# Mutating a minibinder against a Kentron response regulator receiver domain

The target was a response regulator receiver domain-containing protein from unclassified Candidatus Kentron, possibly just one domain of it.

Target: MASLTETETESKKYLFIDDAPEYLRVYRKILRDAGHTMEIIDNIGLGWVWIERHGPFELVLIDLALDRHFSEFGREYKEVREGLESYGHGALFMTGQALGLRLWRRRKKIQQPYCYFTNFSQIWVENCNTGDPEFGGMMFEEAHDLGLVLNKSALWEGNMDQELRNIRQIWEDKEWLL

Starting binder: RRRLYIERLRDDDDDDSDIEATESVLEEYEQNGETWREIQVVYKVTNKDGKVTYYGVIFDENPDSLQ

All structures and changes in binding described here came from computation, not experiment.

## The strands and first helix

The first mutant was Y54F, in the binder's third strand, where Y54 made a backbone hydrogen bond to target R68. Predicted binding was essentially unchanged, so the starting design remained the current lead. F54 kept the bond, which needs no side-chain hydroxyl, and binder D60 picked up a salt bridge to target R28.

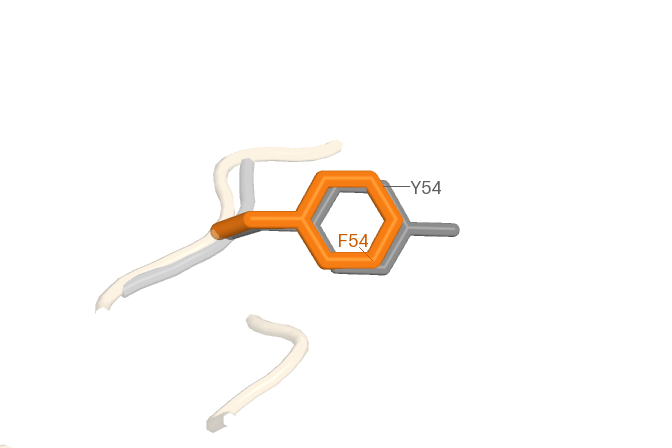
Y54F, with the old side chain in gray and the new in orange; target residues are blue in the close-ups, but none was near enough to draw here. The close-ups each come from a single predicted structure, whose polar contacts are dashed; the text counts only contacts that most of the models share.

Next came Y5L+F59Y. Helix residue Y5 lay against target V49, W50, R53 and H54, and F59, in the third strand, against target E39. This mutant was predicted to bind about as well as the current lead and was not kept. Both replacements touched the same partners, suggesting some tolerance at these positions.

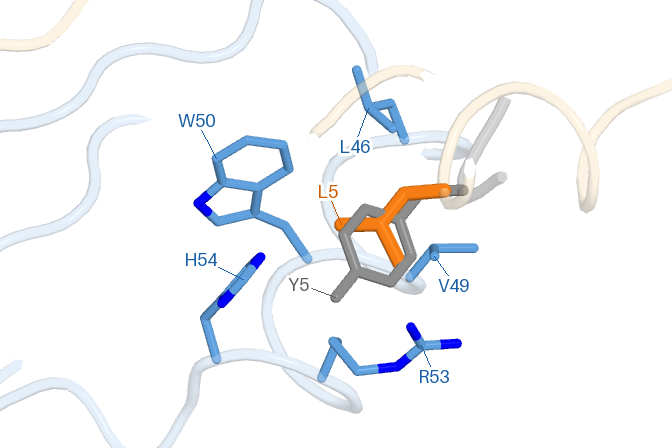
Y5L beside target L46, V49, W50, R53 and H54.

D11E+E38Q changed a loop residue with no steady target contact and a second-strand glutamate that formed a salt bridge with target R28. The pair was predicted to bind more weakly and was dropped. No reliable pose emerged. Losing the charge opposite R28 was a plausible cause, though E38Q was not tested alone.

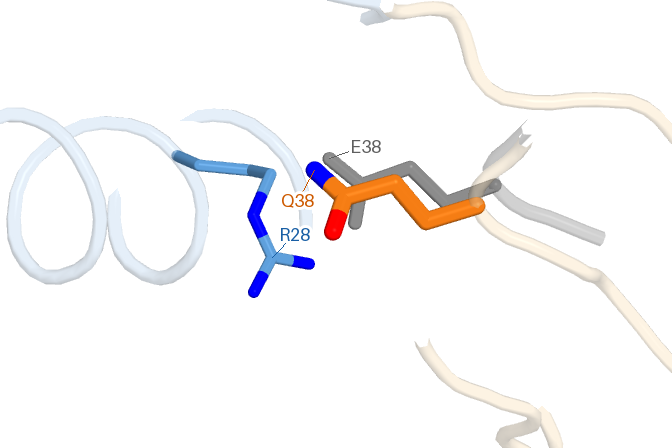
E38Q near target R28.

L26I+E27P altered the first strand, where L26 had no regular partner and E27 paired with target R32. Predicted binding weakened, and the current lead stayed. The complex could not be modelled confidently. Proline removes both the charge and a backbone NH, so it may have cost the salt bridge and distorted the strand.

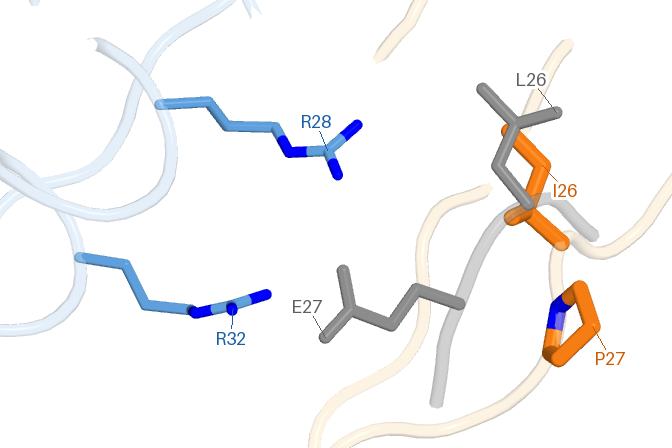
L26I+E27P laid onto the earlier design's pose, with target R28 and R32.

Y5L+I6K+Y54F+I58F combined two earlier mutations with two new ones. Binder Y5 and Y54 had the contacts described above, I6 rested on target L46, and I58 sat against target P21 and I40, sharing a backbone hydrogen bond with I40. The mutant was predicted to bind more weakly and was discarded. Its placement was uncertain. Since Y5L and Y54F had been tolerated, the likelier culprits were a lysine facing hydrophobic L46 or a bulky ring at position 58.

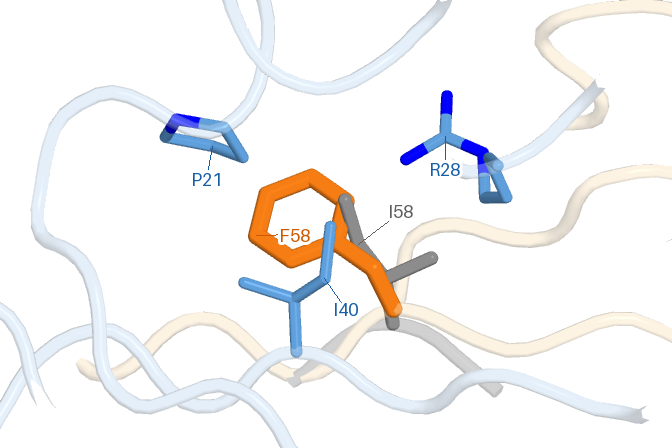
I58F with target P21, R28 and I40.

## The third strand and its surroundings

G56R added a side chain where the binder's glycine had only backbone hydrogen bonding to target D42. This mutant was predicted to bind more tightly and became the current lead. R56 kept that bonding, lay against target P21 and D42, and formed a salt bridge with target E22. The arginine probably helped by reaching an acidic patch without disturbing the strand pairing. Elsewhere, the bridge from binder D60 to target R28 appeared, while that from binder R8 to target E52 was lost.

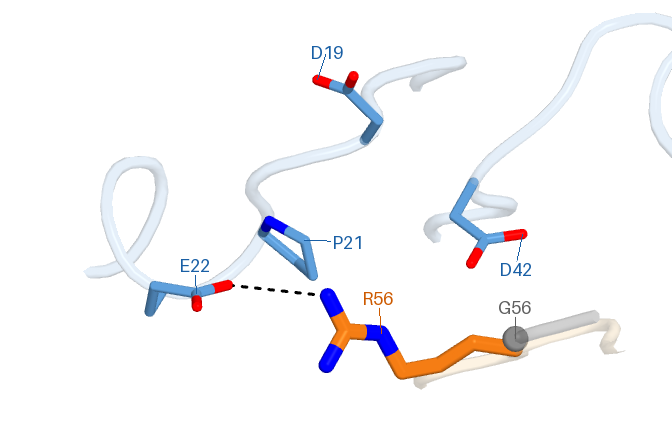
G56R among target D19, P21, E22 and D42.

Y55F+I58A changed two residues of the same strand: Y55, then touching target N43 and L46, and I58, against target P21 and I40. It was predicted to bind much more weakly and was set aside. There was no trustworthy pose to inspect. Alanine gives up most of isoleucine's hydrophobic surface, a larger change than removing a hydroxyl, so I58A was the stronger suspect.

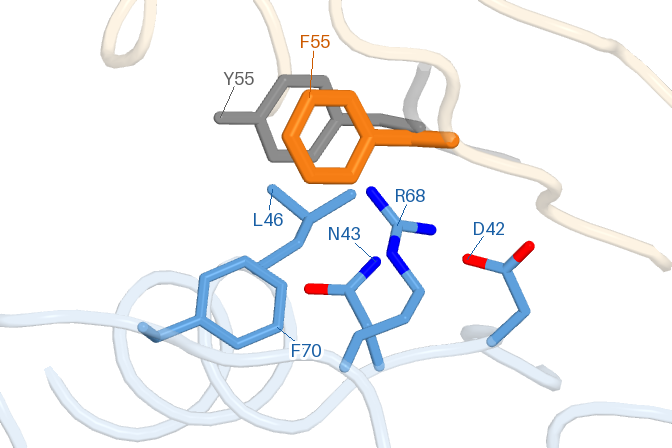
Y55F with target D42, N43, L46, R68 and F70.

In Y5S+E20V+Y29F+F59I, binder Y5 had been touching target H54, first-strand Y29 target R32, and F59 target E39; E20, also in the first strand, had no steady partner. The prediction was for tighter binding, and all four mutations entered the current lead. S5 only grazed target R53 and H54, V20 stayed out of contact, and F29 and I59 kept their predecessors' partners. Binder Q31 newly met target G35. These modest differences did not explain the gain or single out a mutation.

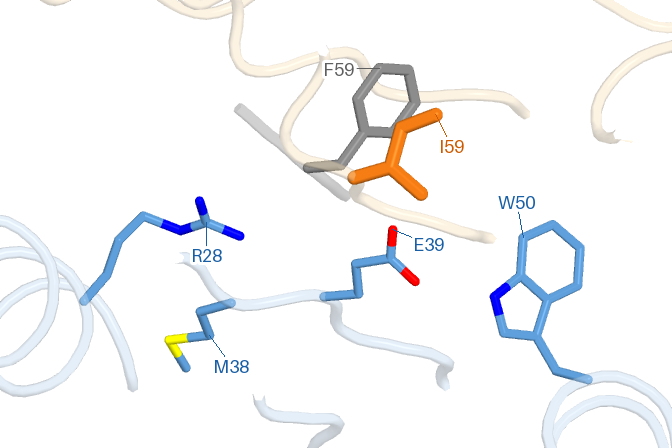
F59I near target R28, M38, E39 and W50.

L9Q+E27D+E38R+Y55S touched several patches. Helix residue L9 contacted target L46, E27 paired with target R32, E38 with both R28 and R32, and Y55 lay against target N43, L46 and F70. Predicted binding was far weaker, and none of the mutations was kept. The pose shifted, Q9 and D27 lost their contacts, and R38 put a positive charge beside target R28. S55 hydrogen-bonded to N43 and touched L46, but no longer F70. Charge repulsion and lost packing probably both contributed.

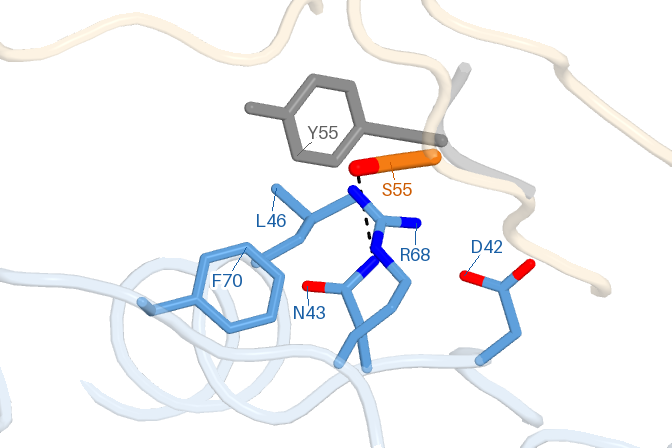
Y55S with target D42, N43, L46, R68 and F70.

## The helix and the neighbouring strand contacts

L4D+L9A changed two binder helix residues: L4, without a steady contact, and L9, against target L46. The pair was predicted to bind more tightly and was carried forward. D4 brushed target R53, while A9 touched both L46 and V49. A small nonpolar residue may have let the helix settle better, or the aspartate may have complemented R53; the two effects were not separated.

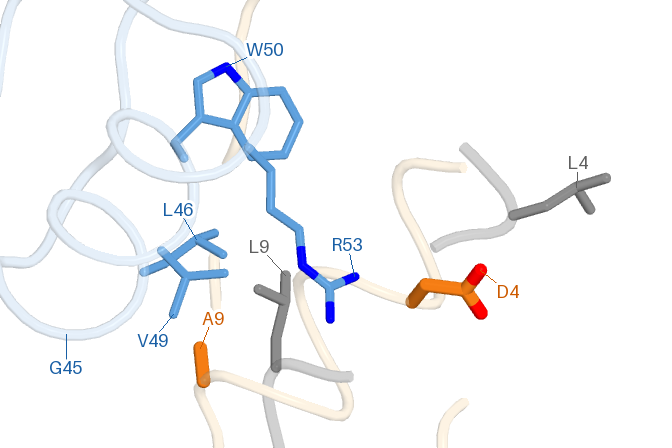
L4D+L9A facing target G45, L46, V49, W50 and R53.

I6M+E38Y replaced the binder's isoleucine against target L46 and the glutamate that now formed salt bridges with target R25, R28 and R32. Weaker binding was predicted, leaving the current lead in place. M6 made only faint contact with L46. Y38 lay against R28 and hydrogen-bonded to R32, and binder Q31 lost its bond to the backbone of target H36. A neutral ring was probably a poor substitute for a carboxylate among arginines, although I6M may have shared the blame.

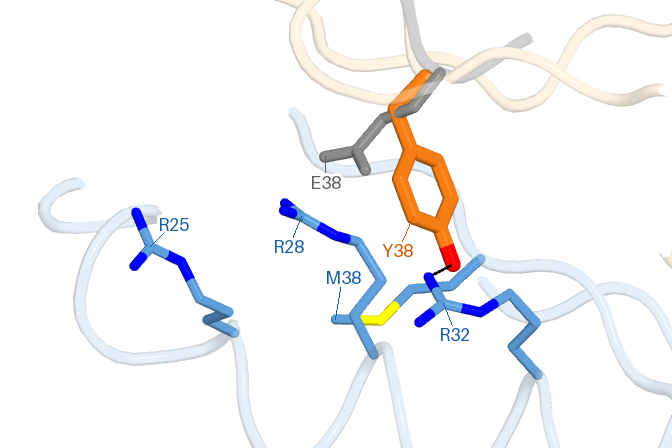
E38Y among target R25, R28, R32 and M38.

Q31N+Y55L shortened first-strand Q31, which hydrogen-bonded to the backbone of target R32 and H36 and touched G35, and replaced the ring against target N43, L46 and F70. This mutant was predicted to bind much more weakly and went no further. N31 just skimmed G35, L55 had only marginal contact with target D42, N43 and R68, and binder R8 came off target V49. Both replacements seemed too short to preserve the original contacts.

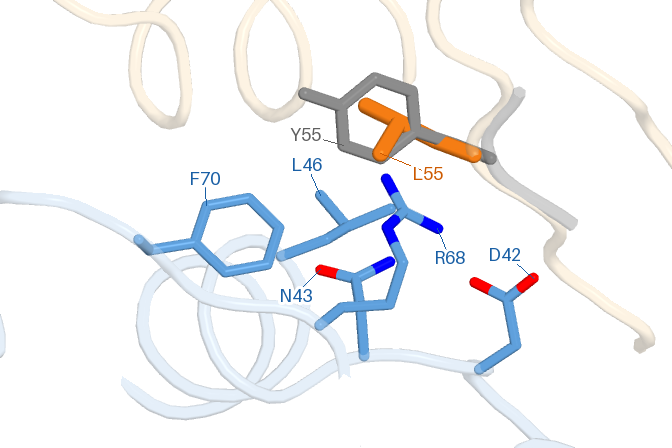
Y55L with target D42, N43, L46, R68 and F70.

## The N-terminal end and the strand's hydrophobic contacts

R2T+F29I+Y55R+I58V changed binder loop residue R2, against target W50, along with F29 against target R32, Y55 against target N43, L46 and F70, and I58 against target P21 and I40. Predicted binding fell sharply, and the mutant was rejected. No dependable pose was found, so the cause stayed open. Smaller side chains may have left gaps, and R55 would have brought a positive charge near target R68.

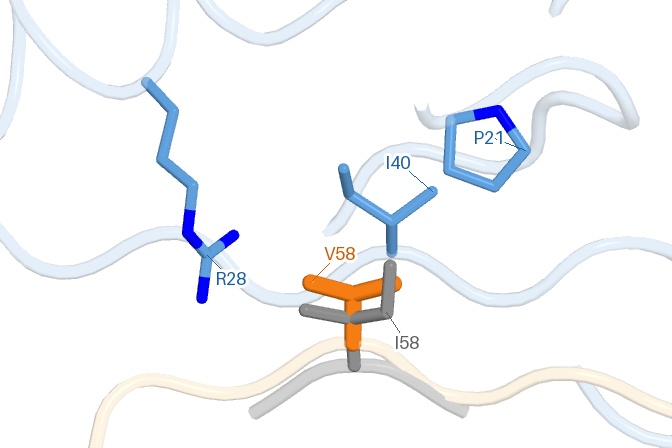
I58V with target P21, R28 and I40.

R2F+Y55F revisited two of those positions, with R2 on target W50 and Y55 on target N43, L46 and F70. It was predicted to bind more tightly and took over as the current lead. F2 stayed against W50, plausibly a good match between aromatic rings, and F55 added target R68 to the tyrosine's partners. Binder S5, R8 and A9 lost packing against target W50, R53 and V49, respectively. Neither mutation could be credited alone, but tolerance of F55 pointed further toward I58A as the problem in Y55F+I58A.

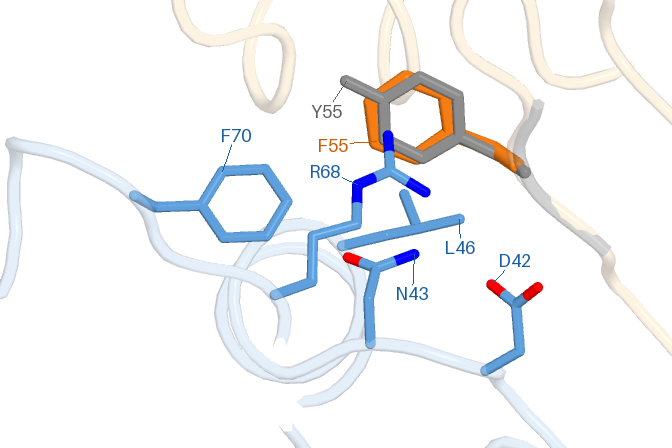
Y55F among target D42, N43, L46, R68 and F70.

R1N+R8A removed two binder arginines. R1 had no steady contact, while helix residue R8 touched target V49 and again paired with E52, close to the like-charged R53. The mutant was predicted to bind far more weakly and was not adopted. N1 remained unengaged and A8 kept only V49. Binder D4 gained a backbone hydrogen bond to target R53, while S5 traded its bond to R53 for one to H54 and touched W50. Losing the E52 bridge was the likeliest cause, although G56R had improved the prediction despite losing it.

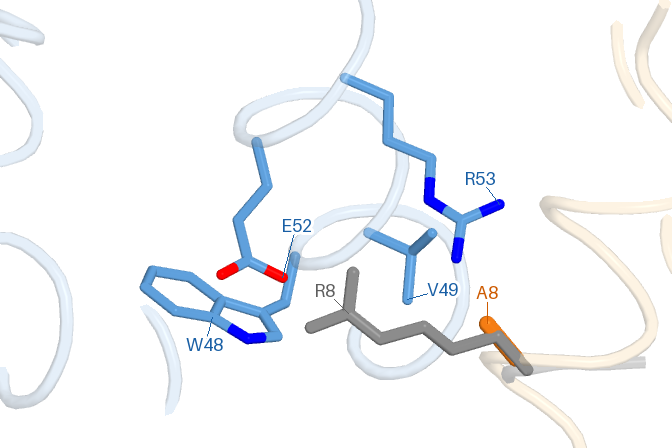
R8A near target W48, V49, E52 and R53.

## The complete interface

The best design carried R2F+L4D+Y5S+L9A+E20V+Y29F+Y55F+G56R+F59I. It was predicted to bind much more tightly than the starting binder, with a confidently modelled interface.

Final binder: RFRDSIERARDDDDDDSDIVATESVLEEFEQNGETWREIQVVYKVTNKDGKVTYFRVIIDENPDSLQ

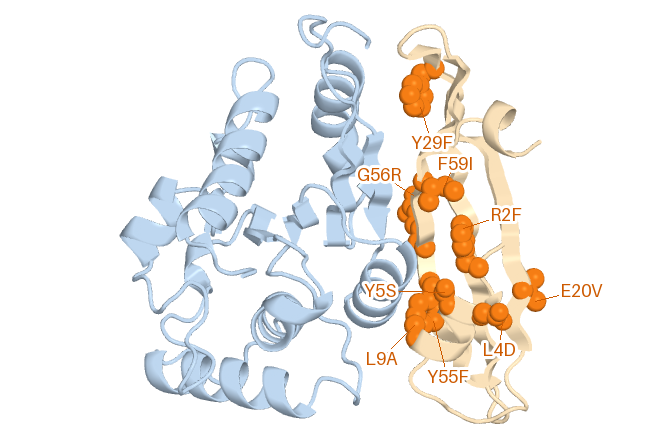
The final complex, with the target pale blue, the binder pale orange and side chains that differ from the start as orange spheres.

The predictions favored a binder strand hydrogen-bonded along target I40 and D42, with arginine at binder position 56 reaching target E22. That was the only gain traced to a single mutation. Around it, they favored an aromatic ring at 55 against target N43, L46 and F70, and isoleucine at 58 against target P21 and I40. Binder V57, against target I41 and W50, was never varied.

Opposite target R28 and R32, the favored designs kept glutamates at binder positions 27 and 38, with a ring at 29 and a glutamine at 31 long enough to reach the target backbone. Along the target's helix, they had binder F2 against W50, I6 and a small A9 against L46, and R8 paired with E52. Binder positions 5, 54 and 59 were more forgiving.

Judging from mutants with several changes at once, the predictions argued against neutralizing or reversing the charge at 38, putting proline or a shorter acid at 27, removing the ring at 55, resizing 58, or shortening 8 or 31.